# An Antibody Fv Against a Helix-Turn-Helix Protein

The target is a helix-turn-helix protein from Ruminiclostridium cellobioparum.

Target sequence (residues cited without a prefix): MSTKNKLKANINGKQIKIRLIELGMSQVDLARATGASKHYINHIISGYRSGYKYREAIEKVLGIKSE

Starting Fv (heavy chain H: and light chain L:, each numbered sequentially): VH: QVQLVQSGAEVRKPGASVKVSCKASGDTFSRYFISWVRQAPGQGLEWMGSIVPILGIAAYAQKFQGRVTITADESTSTAYMELSSLRSEDTAIYYCARESFGPKGFNSWGKGTLVTVSS VL: DIQMTQSPSTLSASIGDRVTITCRASEGIEFYVAWYQQKPGKAPKLLIYKADKLQSGAPSRFSGSGSGTDFTLTISSLQPDDFATYYCQQFYSFPDTFGGGTKLEIK

The predicted pose of the binder on its target:
Amino acid sequence: MSTKNKLKANINGKQIKIRLIELGMSQVDLARATGASKHYINHIISGYRSGYKYREAIEKVLGIKSE
Amino acid sequence: QVQLVQSGAEVRKPGASVKVSCKASGDTFSRYFISWVRQAPGQGLEWMGSIVPILGIAAYAQKFQGRVTITADESTSTAYMELSSLRSEDTAIYYCARESFGPKGFNSWGKGTLVTVSS
Amino acid sequence: DIQMTQSPSTLSASIGDRVTITCRASEGIEFYVAWYQQKPGKAPKLLIYKADKLQSGAPSRFSGSGSGTDFTLTISSLQPDDFATYYCQQFYSFPDTFGGGTKLEIK
């Protein structure tokens, strides 16, 4: 029984939105900081994408933990 | 108001490297963009790269990819820019700047560090 | 990479004139533009961010406008302190490209 960090639960888009507001960040700021496109960040927030590719960078910049 | 204090002027020969430091005041360093911008004599502003210190990963202009390294030390609130394989065209003033989220542009600038590359 | 084309490269004007400087982005960048003033021997100073927001401490005679690809910096009545070089910059995506600059000279 093994689990990779890549296979953990998706980032909660609602949590991302809340942290962006708390930090005064735009989606453009998050995209630039993490190397993701603005479209990719939007899709993570909406739940359309899992976000695992950028999960660690997003969590670190926003100071959040995924479920 | 944030102050950015840069290291002093440097003189180098072609082929050498230079490392410039940029110390930020306060504890707001880790989640802000710290950027490096250079200006050759009589020329315009040229973005070199940026880092968000908490991530430790920088983005670079393609022109400098492979020659520039941008790093940050959160414990000292200091960013560094190292430029290698120096040429005479690298003679310039090197600025560090901080961008607040929004984005709100580069609203704090260091005074600049003159790097002179001469034979 | 997004290119910022700034014009004119040099502008001669008299005290009291209305001055307009433009930047055009090579692709849509919404409102993610800032304008800077730079005097010889000094670091640049932020004047305008998000295309039209006046930076705290900047004189109210400076204003910015535009969205998408076309952006303008306006000085409503030129003062002696305004003779400097002006730069636009985009923040939509890295690299955070600058325009080529506009040197504003006394006529």

Every structure and binding effect described here is a computer prediction, not a measurement.

## H:E99→T + L:F91→W + L:D96→Y

Calculations indicate that these mutations strongly disfavor complex formation with the target. In the starting design, H:E99 in CDR-H3 and L:D96 in CDR-L3 form salt bridges with the target's helical residue R32, while L:F91 packs against it and hydrogen-bonds to it through the backbone. The mutant has no reliable binding pose, plausibly because it removes both counter-charges and enlarges the ring beside them. The starting design remains the running best.

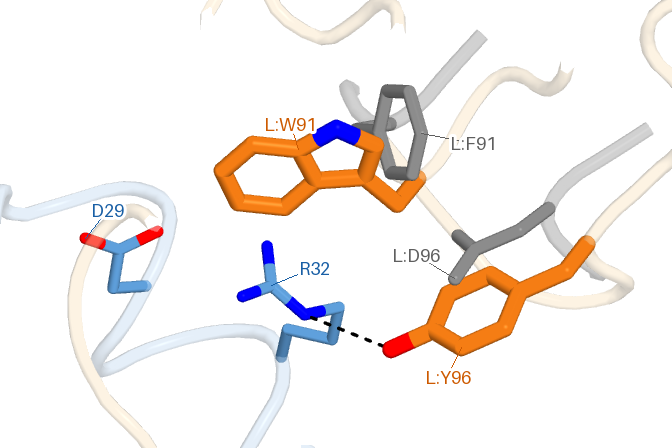
L:F91→W and L:D96→Y near D29 and R32, with old side chains in gray, new ones in orange and target residues in blue. The close-ups each come from a single predicted structure, whose polar contacts are dashed; the discussion ignores those that don't recur across predictions.

## H:F33→L + H:G102→Y + L:Y32→R

The binder is altered at three contact positions, and its predicted grip loosens sharply. H:F33 in CDR-H1 normally lies against R32 and A33, L:Y32 in CDR-L1 covers V28, and the backbone of H:G102 hydrogen-bonds to S26 and D29. No dependable pose emerges. Losing two aromatic surfaces may be costly, and tyrosine may not fit where glycine sits.

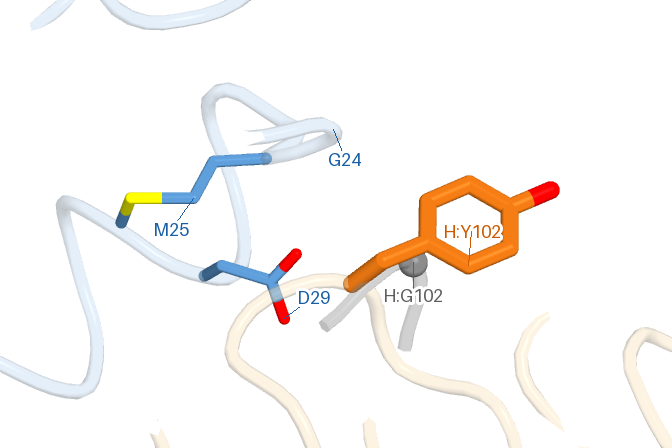
H:G102→Y overlaid on the earlier pose, near G24, M25 and D29.

## H:I54→V + H:F101→L + L:F91→W

Incorporating these mutations is expected to reduce affinity greatly. They shorten H:I54 in CDR-H2, whose backbone bonds to K60, and H:F101, which rests on M25 and D29. The mutant cannot be placed with confidence. Tryptophan at L:91, beside R32, is common to this mutant and the first, making it a suspect, though an unproven one.

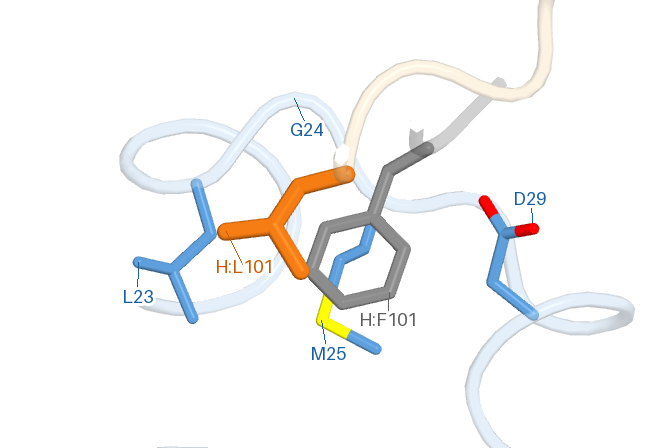
H:F101→L overlaid on the earlier pose, near L23, G24, M25 and D29.

## H:I54→L + H:E99→M + H:G102→I

Calculations indicate that this combination favors complex formation, and it becomes the running best. H:L54 packs against K60 in place of the backbone bond, and H:I102 trades glycine's hydrogen bonds for contact with the loop residue M25. H:M99 only grazes R32, giving up a salt bridge but also removing a negative charge close to D29.

Neighboring residues adjust. H:F101 moves from M25 and D29 to A33 and V61, H:L55 leaves V61, and H:R31 adds a hydrogen bond to the K60 backbone alongside its bond to the V61 backbone. Better nonpolar packing and less repulsion could together explain the gain.

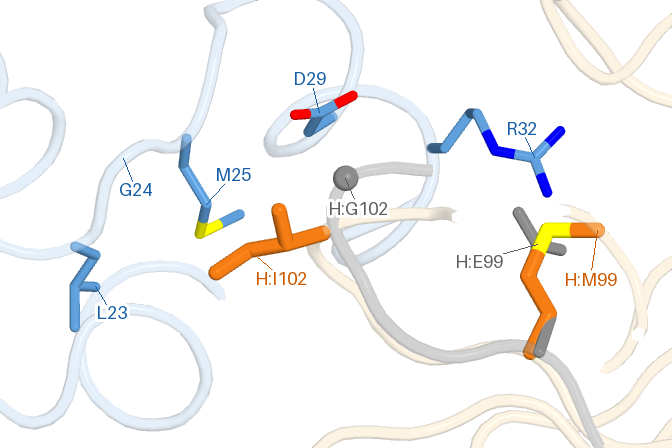
H:G102→I and H:E99→M near M25, D29 and R32, with the old binder overlaid on the new pose.

## H:L54→A + H:L55→V + L:Y92→N

Three side chains are shortened, and the modelled grip loosens. H:A54 scarcely reaches K60, and H:V55 keeps A57 but loses K60. L:N92 gives up the tyrosine's packing on V28 and its hydrogen bond to K38, while L:Y32 loses its contacts with S26, V28 and D29. H:R31 also approaches the like-charged R19. New packing on A33 and M25 apparently cannot compensate.

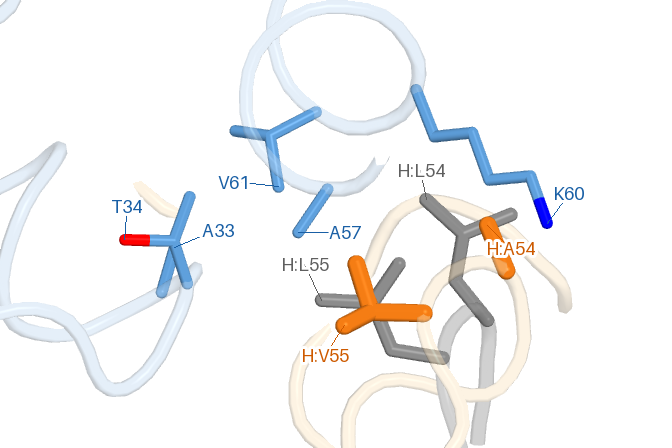
H:L55→V and H:L54→A near A57, K60 and V61.

## H:L54→V + H:L55→E + H:I57→G + L:F94→R

Incorporating this set is predicted to cut affinity severely. H:V54 shifts from K60 to T34 and Y54, while H:E55 and H:G57 hold no stable contact. L:R94 still packs on R32 and bonds to its backbone, but brings two positive charges together. Although H:E74 gains a salt bridge with K60, H:R31 loses its bond there and H:F33 leaves R32. The changes suggest that CDR-H2 slips from its seat.

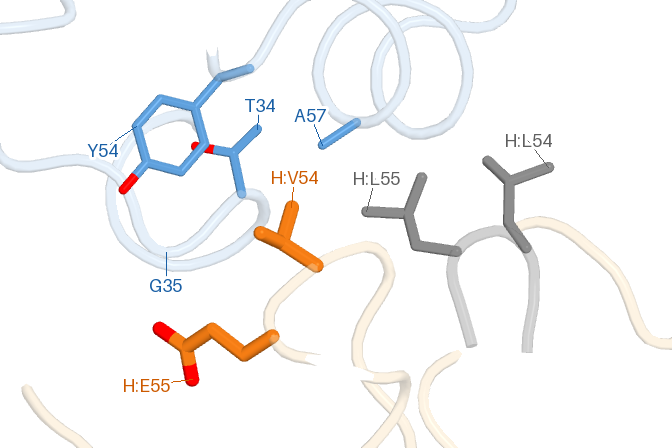
H:L54→V and H:L55→E near T34, Y54 and A57, with the old binder overlaid on the new pose.

## H:R31→K + H:L55→R + L:E30→Y + L:Y32→A

Calculations indicate that these four mutations heavily disfavor the complex, and no credible pose is found. Lysine lacks the forked guanidinium group with which H:R31 can reach two backbone carbonyls, and arginine at H:55 would put a positive charge beside K60. The light chain also gives up the side chains that pair with K38 and bond to S26 and D29. Any of these could contribute.

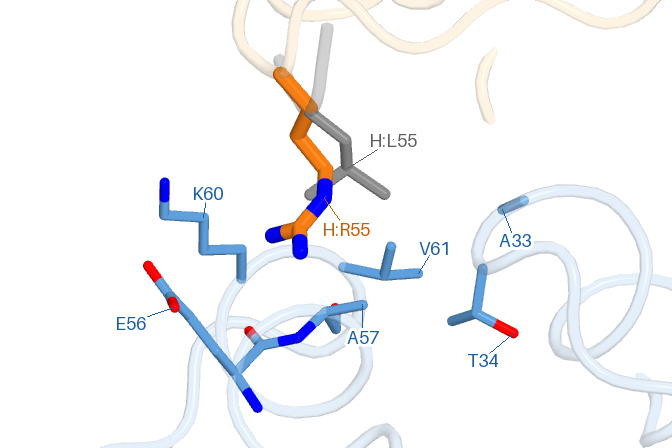
H:L55→R overlaid on the earlier pose, near A57, K60 and V61.

## H:V52→E + H:L54→M + H:P103→M + L:E30→M

With these alterations, the binder's computed grip weakens. Both heavy-chain methionines add contacts: H:M54 reaches V61 and bonds to K60 through its backbone, and H:M103 extends from D29 to V28 and R32. H:E52, like the valine, merely brushes A33. However, L:M30 forfeits the K38 salt bridge, H:I102 leaves M25, and the hydrogen bonds from H:R31 to K60 and L:Y32 to D29 disappear. These losses seem to outweigh the extra packing.

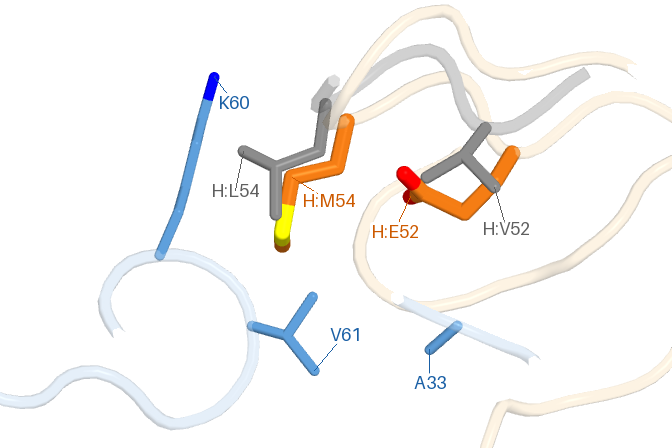
H:L54→M and H:V52→E near A33, K60 and V61.

## H:F101→L + L:F31→D + L:F94→P

Replacing these three phenylalanines is predicted to boost affinity, and the mutant is carried forward as the running best. H:L101 keeps V61 but releases A33, L:P94 lies against R32 as its predecessor did, and L:31 has no lasting contact in either form. Nearby, H:I102 gains L23 and L:Y32 packs on D29, so smaller side chains may let their neighbors settle closer. H:F101→L also appeared in an earlier, much poorer mutant, which suggests that its effect depends on the surrounding residues.

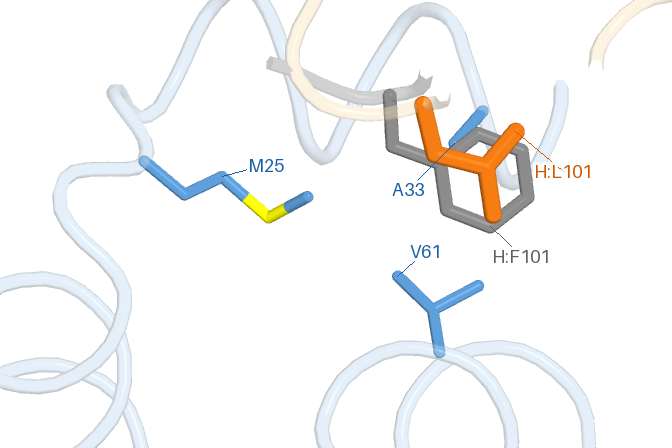
H:F101→L near M25, A33 and V61.

## H:F33→Y + H:G56→D + H:I57→L + H:F106→L

Calculations indicate that these mutations favor complex formation, giving a new running best. H:Y33 preserves ring packing on R32 and, now carrying a hydroxyl, hydrogen-bonds to R32 and the A33 backbone. H:L57 packs on T34, which isoleucine only skimmed, and H:L54 extends to V61. Positions H:56 and H:106 make no persistent contact before or after. The tyrosine is an appealing explanation, but its share cannot be separated from the rest.

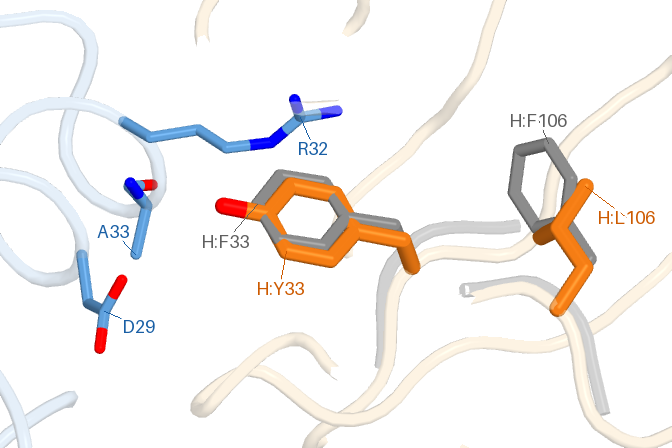
H:F33→Y and H:F106→L near D29, R32 and A33.

## H:L54→F + H:M99→F + L:S93→Y

The binder acquires three aromatic rings, and its predicted grip slackens considerably. H:F54 contacts K60 and V61 just as leucine does, while H:F99 and L:Y93 remain marginal to R32. H:L101 loses V61, and H:Y33 gains a bond to the R32 backbone. These modest changes do not account for so large a drop.

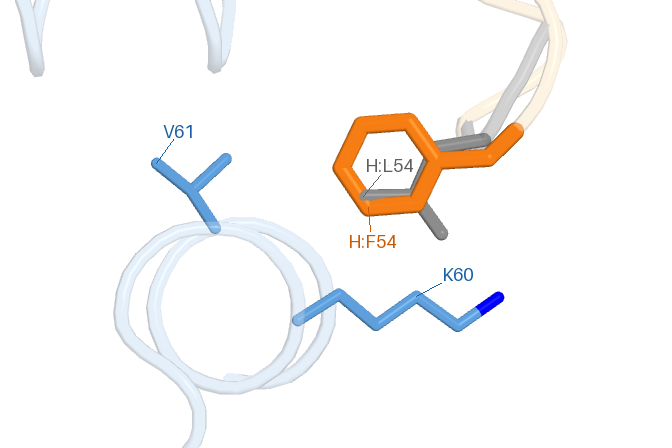
H:L54→F near K60 and V61.

## H:L101→M + H:I102→E + L:D96→N

Incorporating these mutations is expected to lower affinity drastically, and the mutant finds no trustworthy pose. Methionine replaces the leucine on V61, glutamate puts a charge where H:I102 meets the nonpolar L23 and M25, and neutral asparagine cannot keep the remaining salt bridge to R32. The two charge changes are the likeliest causes.

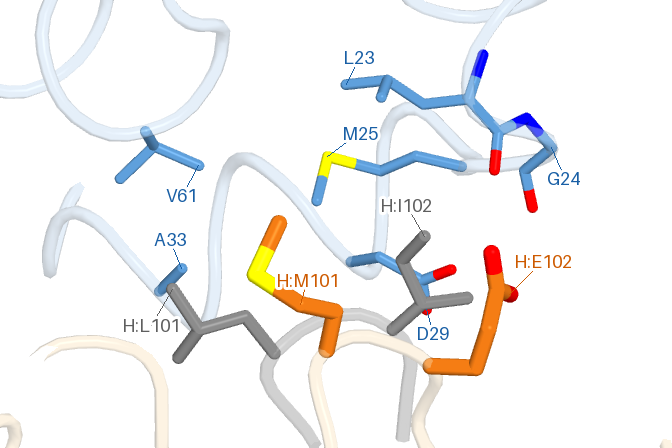
H:L101→M and H:I102→E overlaid on the earlier pose, near L23, M25, D29 and V61.

## H:P103→D + L:F91→Y + L:S93→D

Calculations indicate that this trio strongly disfavors binding. Where H:P103 packs on D29, aspartate sets one carboxylate near another. L:Y91 retains the backbone bond to R32, and L:D93 stays peripheral. H:L101 loses V61, H:I102 loses L23 and L:Y32 no longer packs on D29, consistent with repulsion displacing CDR-H3 and its neighbors.

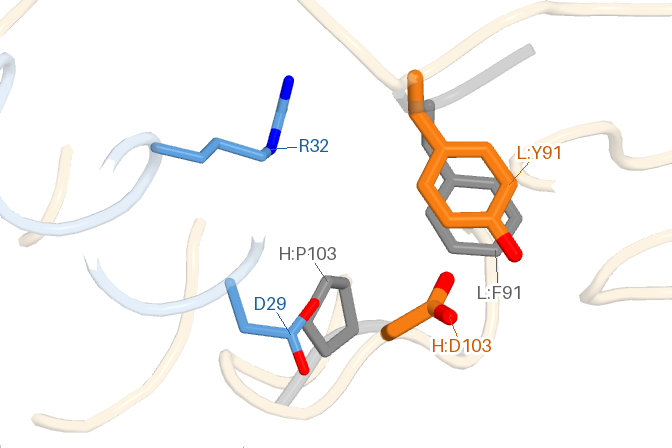
H:P103→D and L:F91→Y near D29 and R32.

## H:L101→H + L:Y32→H + L:P94→D

The binder takes on two histidines and an aspartate, and its modelled grip is greatly loosened. No convincing pose remains. Histidine is a more polar partner for V61 than leucine, and at L:32 it is probably too short to reproduce the tyrosine's bonds to S26 and D29. Aspartate replaces the proline on R32, but any charge attraction fails to rescue the mutant.

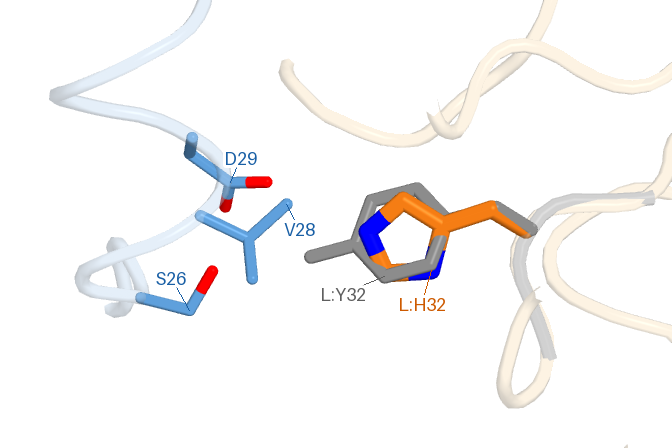
L:Y32→H overlaid on the earlier pose, near S26, V28 and D29.

## H:R31→N + H:Y33→W + H:L54→I + L:Y92→F

Incorporating these mutations is predicted to reduce affinity substantially. H:N31 loses both bonds to the K60 and V61 backbone. H:W33 packs on R32 and A33 without hydrogen-bonding, L:F92 keeps V28 but loses the K38 bond, and H:I54 touches K60 but no longer V61. Since most of the packing survives, the missing hydrogen bonds probably matter.

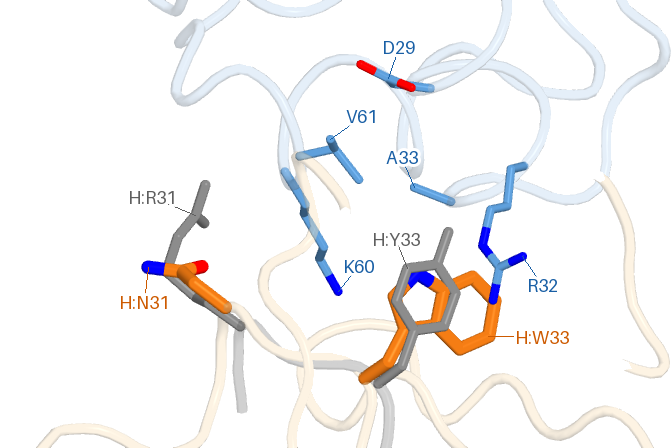
H:Y33→W and H:R31→N near R32, A33, K60 and V61.

## H:R31→Y + H:Y33→F + H:I102→F + L:Y32→F

Calculations indicate that these mutations sharply disfavor the complex, leaving its pose unresolved. Both tyrosine replacements remove hydroxyls from hydrogen-bonding positions, one facing R32 and A33, the other S26 and D29. The arginine that holds the K60 and V61 backbone is also gone, and a ring at H:102 may suit L23 and M25 less well than isoleucine.

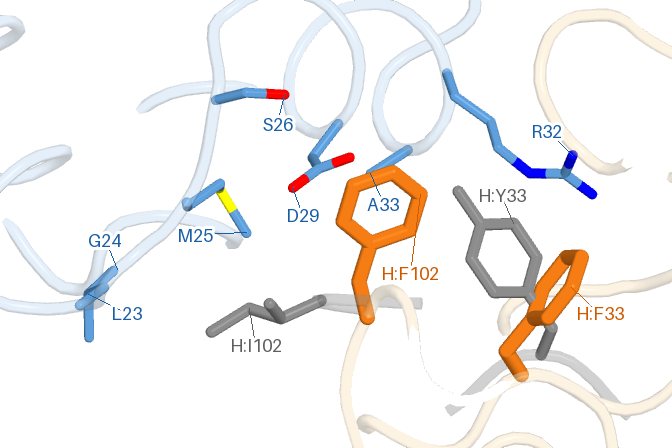
H:I102→F and H:Y33→F overlaid on the earlier pose, near L23, M25, R32 and A33.

## The final design

The best design overall combines H:I54→L + H:E99→M + H:G102→I, then H:F101→L + L:F31→D + L:F94→P, and lastly H:F33→Y + H:G56→D + H:I57→L + H:F106→L. It is predicted to bind far better than the starting Fv, with moderate confidence in the modelled interface.

Final sequence: VH: QVQLVQSGAEVRKPGASVKVSCKASGDTFSRYYISWVRQAPGQGLEWMGSIVPLLDLAAYAQKFQGRVTITADESTSTAYMELSSLRSEDTAIYYCARMSLIPKGLNSWGKGTLVTVSS VL: DIQMTQSPSTLSASIGDRVTITCRASEGIEDYVAWYQQKPGKAPKLLIYKADKLQSGAPSRFSGSGSGTDFTLTISSLQPDDFATYYCQQFYSPPDTFGGGTKLEIK

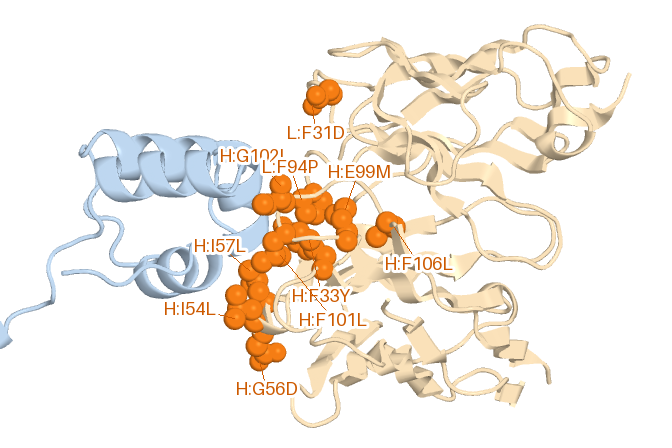
The final complex, with the target in pale blue, the binder in pale orange and side chains that differ from the start as orange spheres.

## What this target wants from a binder

Because every mutant combines several mutations, preferences at single positions are inferences. Around R32, the predictions favor an acidic partner at L:D96, a hydrogen-bonding ring at H:Y33, a nonpolar neighbor such as L:P94, and the backbone bond from L:F91. A second acid at H:99 appears dispensable.

On the nonpolar surfaces, they favor medium-sized aliphatic side chains: H:L54, H:L55 and H:L101 across A57, K60 and V61, H:L57 on T34, H:I102 on L23 and M25, and H:P103 against D29. Polar anchors complete the interface. H:R31 holds the K60 and V61 backbone, L:Y32 bonds to S26 and D29, and L:E30 and L:Y92 engage K38, with both of these tyrosines also covering V28.

The predictions argue against adding acids near D29, bases near R32 or K60, or charges against L23 and M25. They also discourage trimming the CDR-H2 leucines, placing rings at H:54 or H:102, enlarging L:F91, and removing the hydroxyls of the interface tyrosines.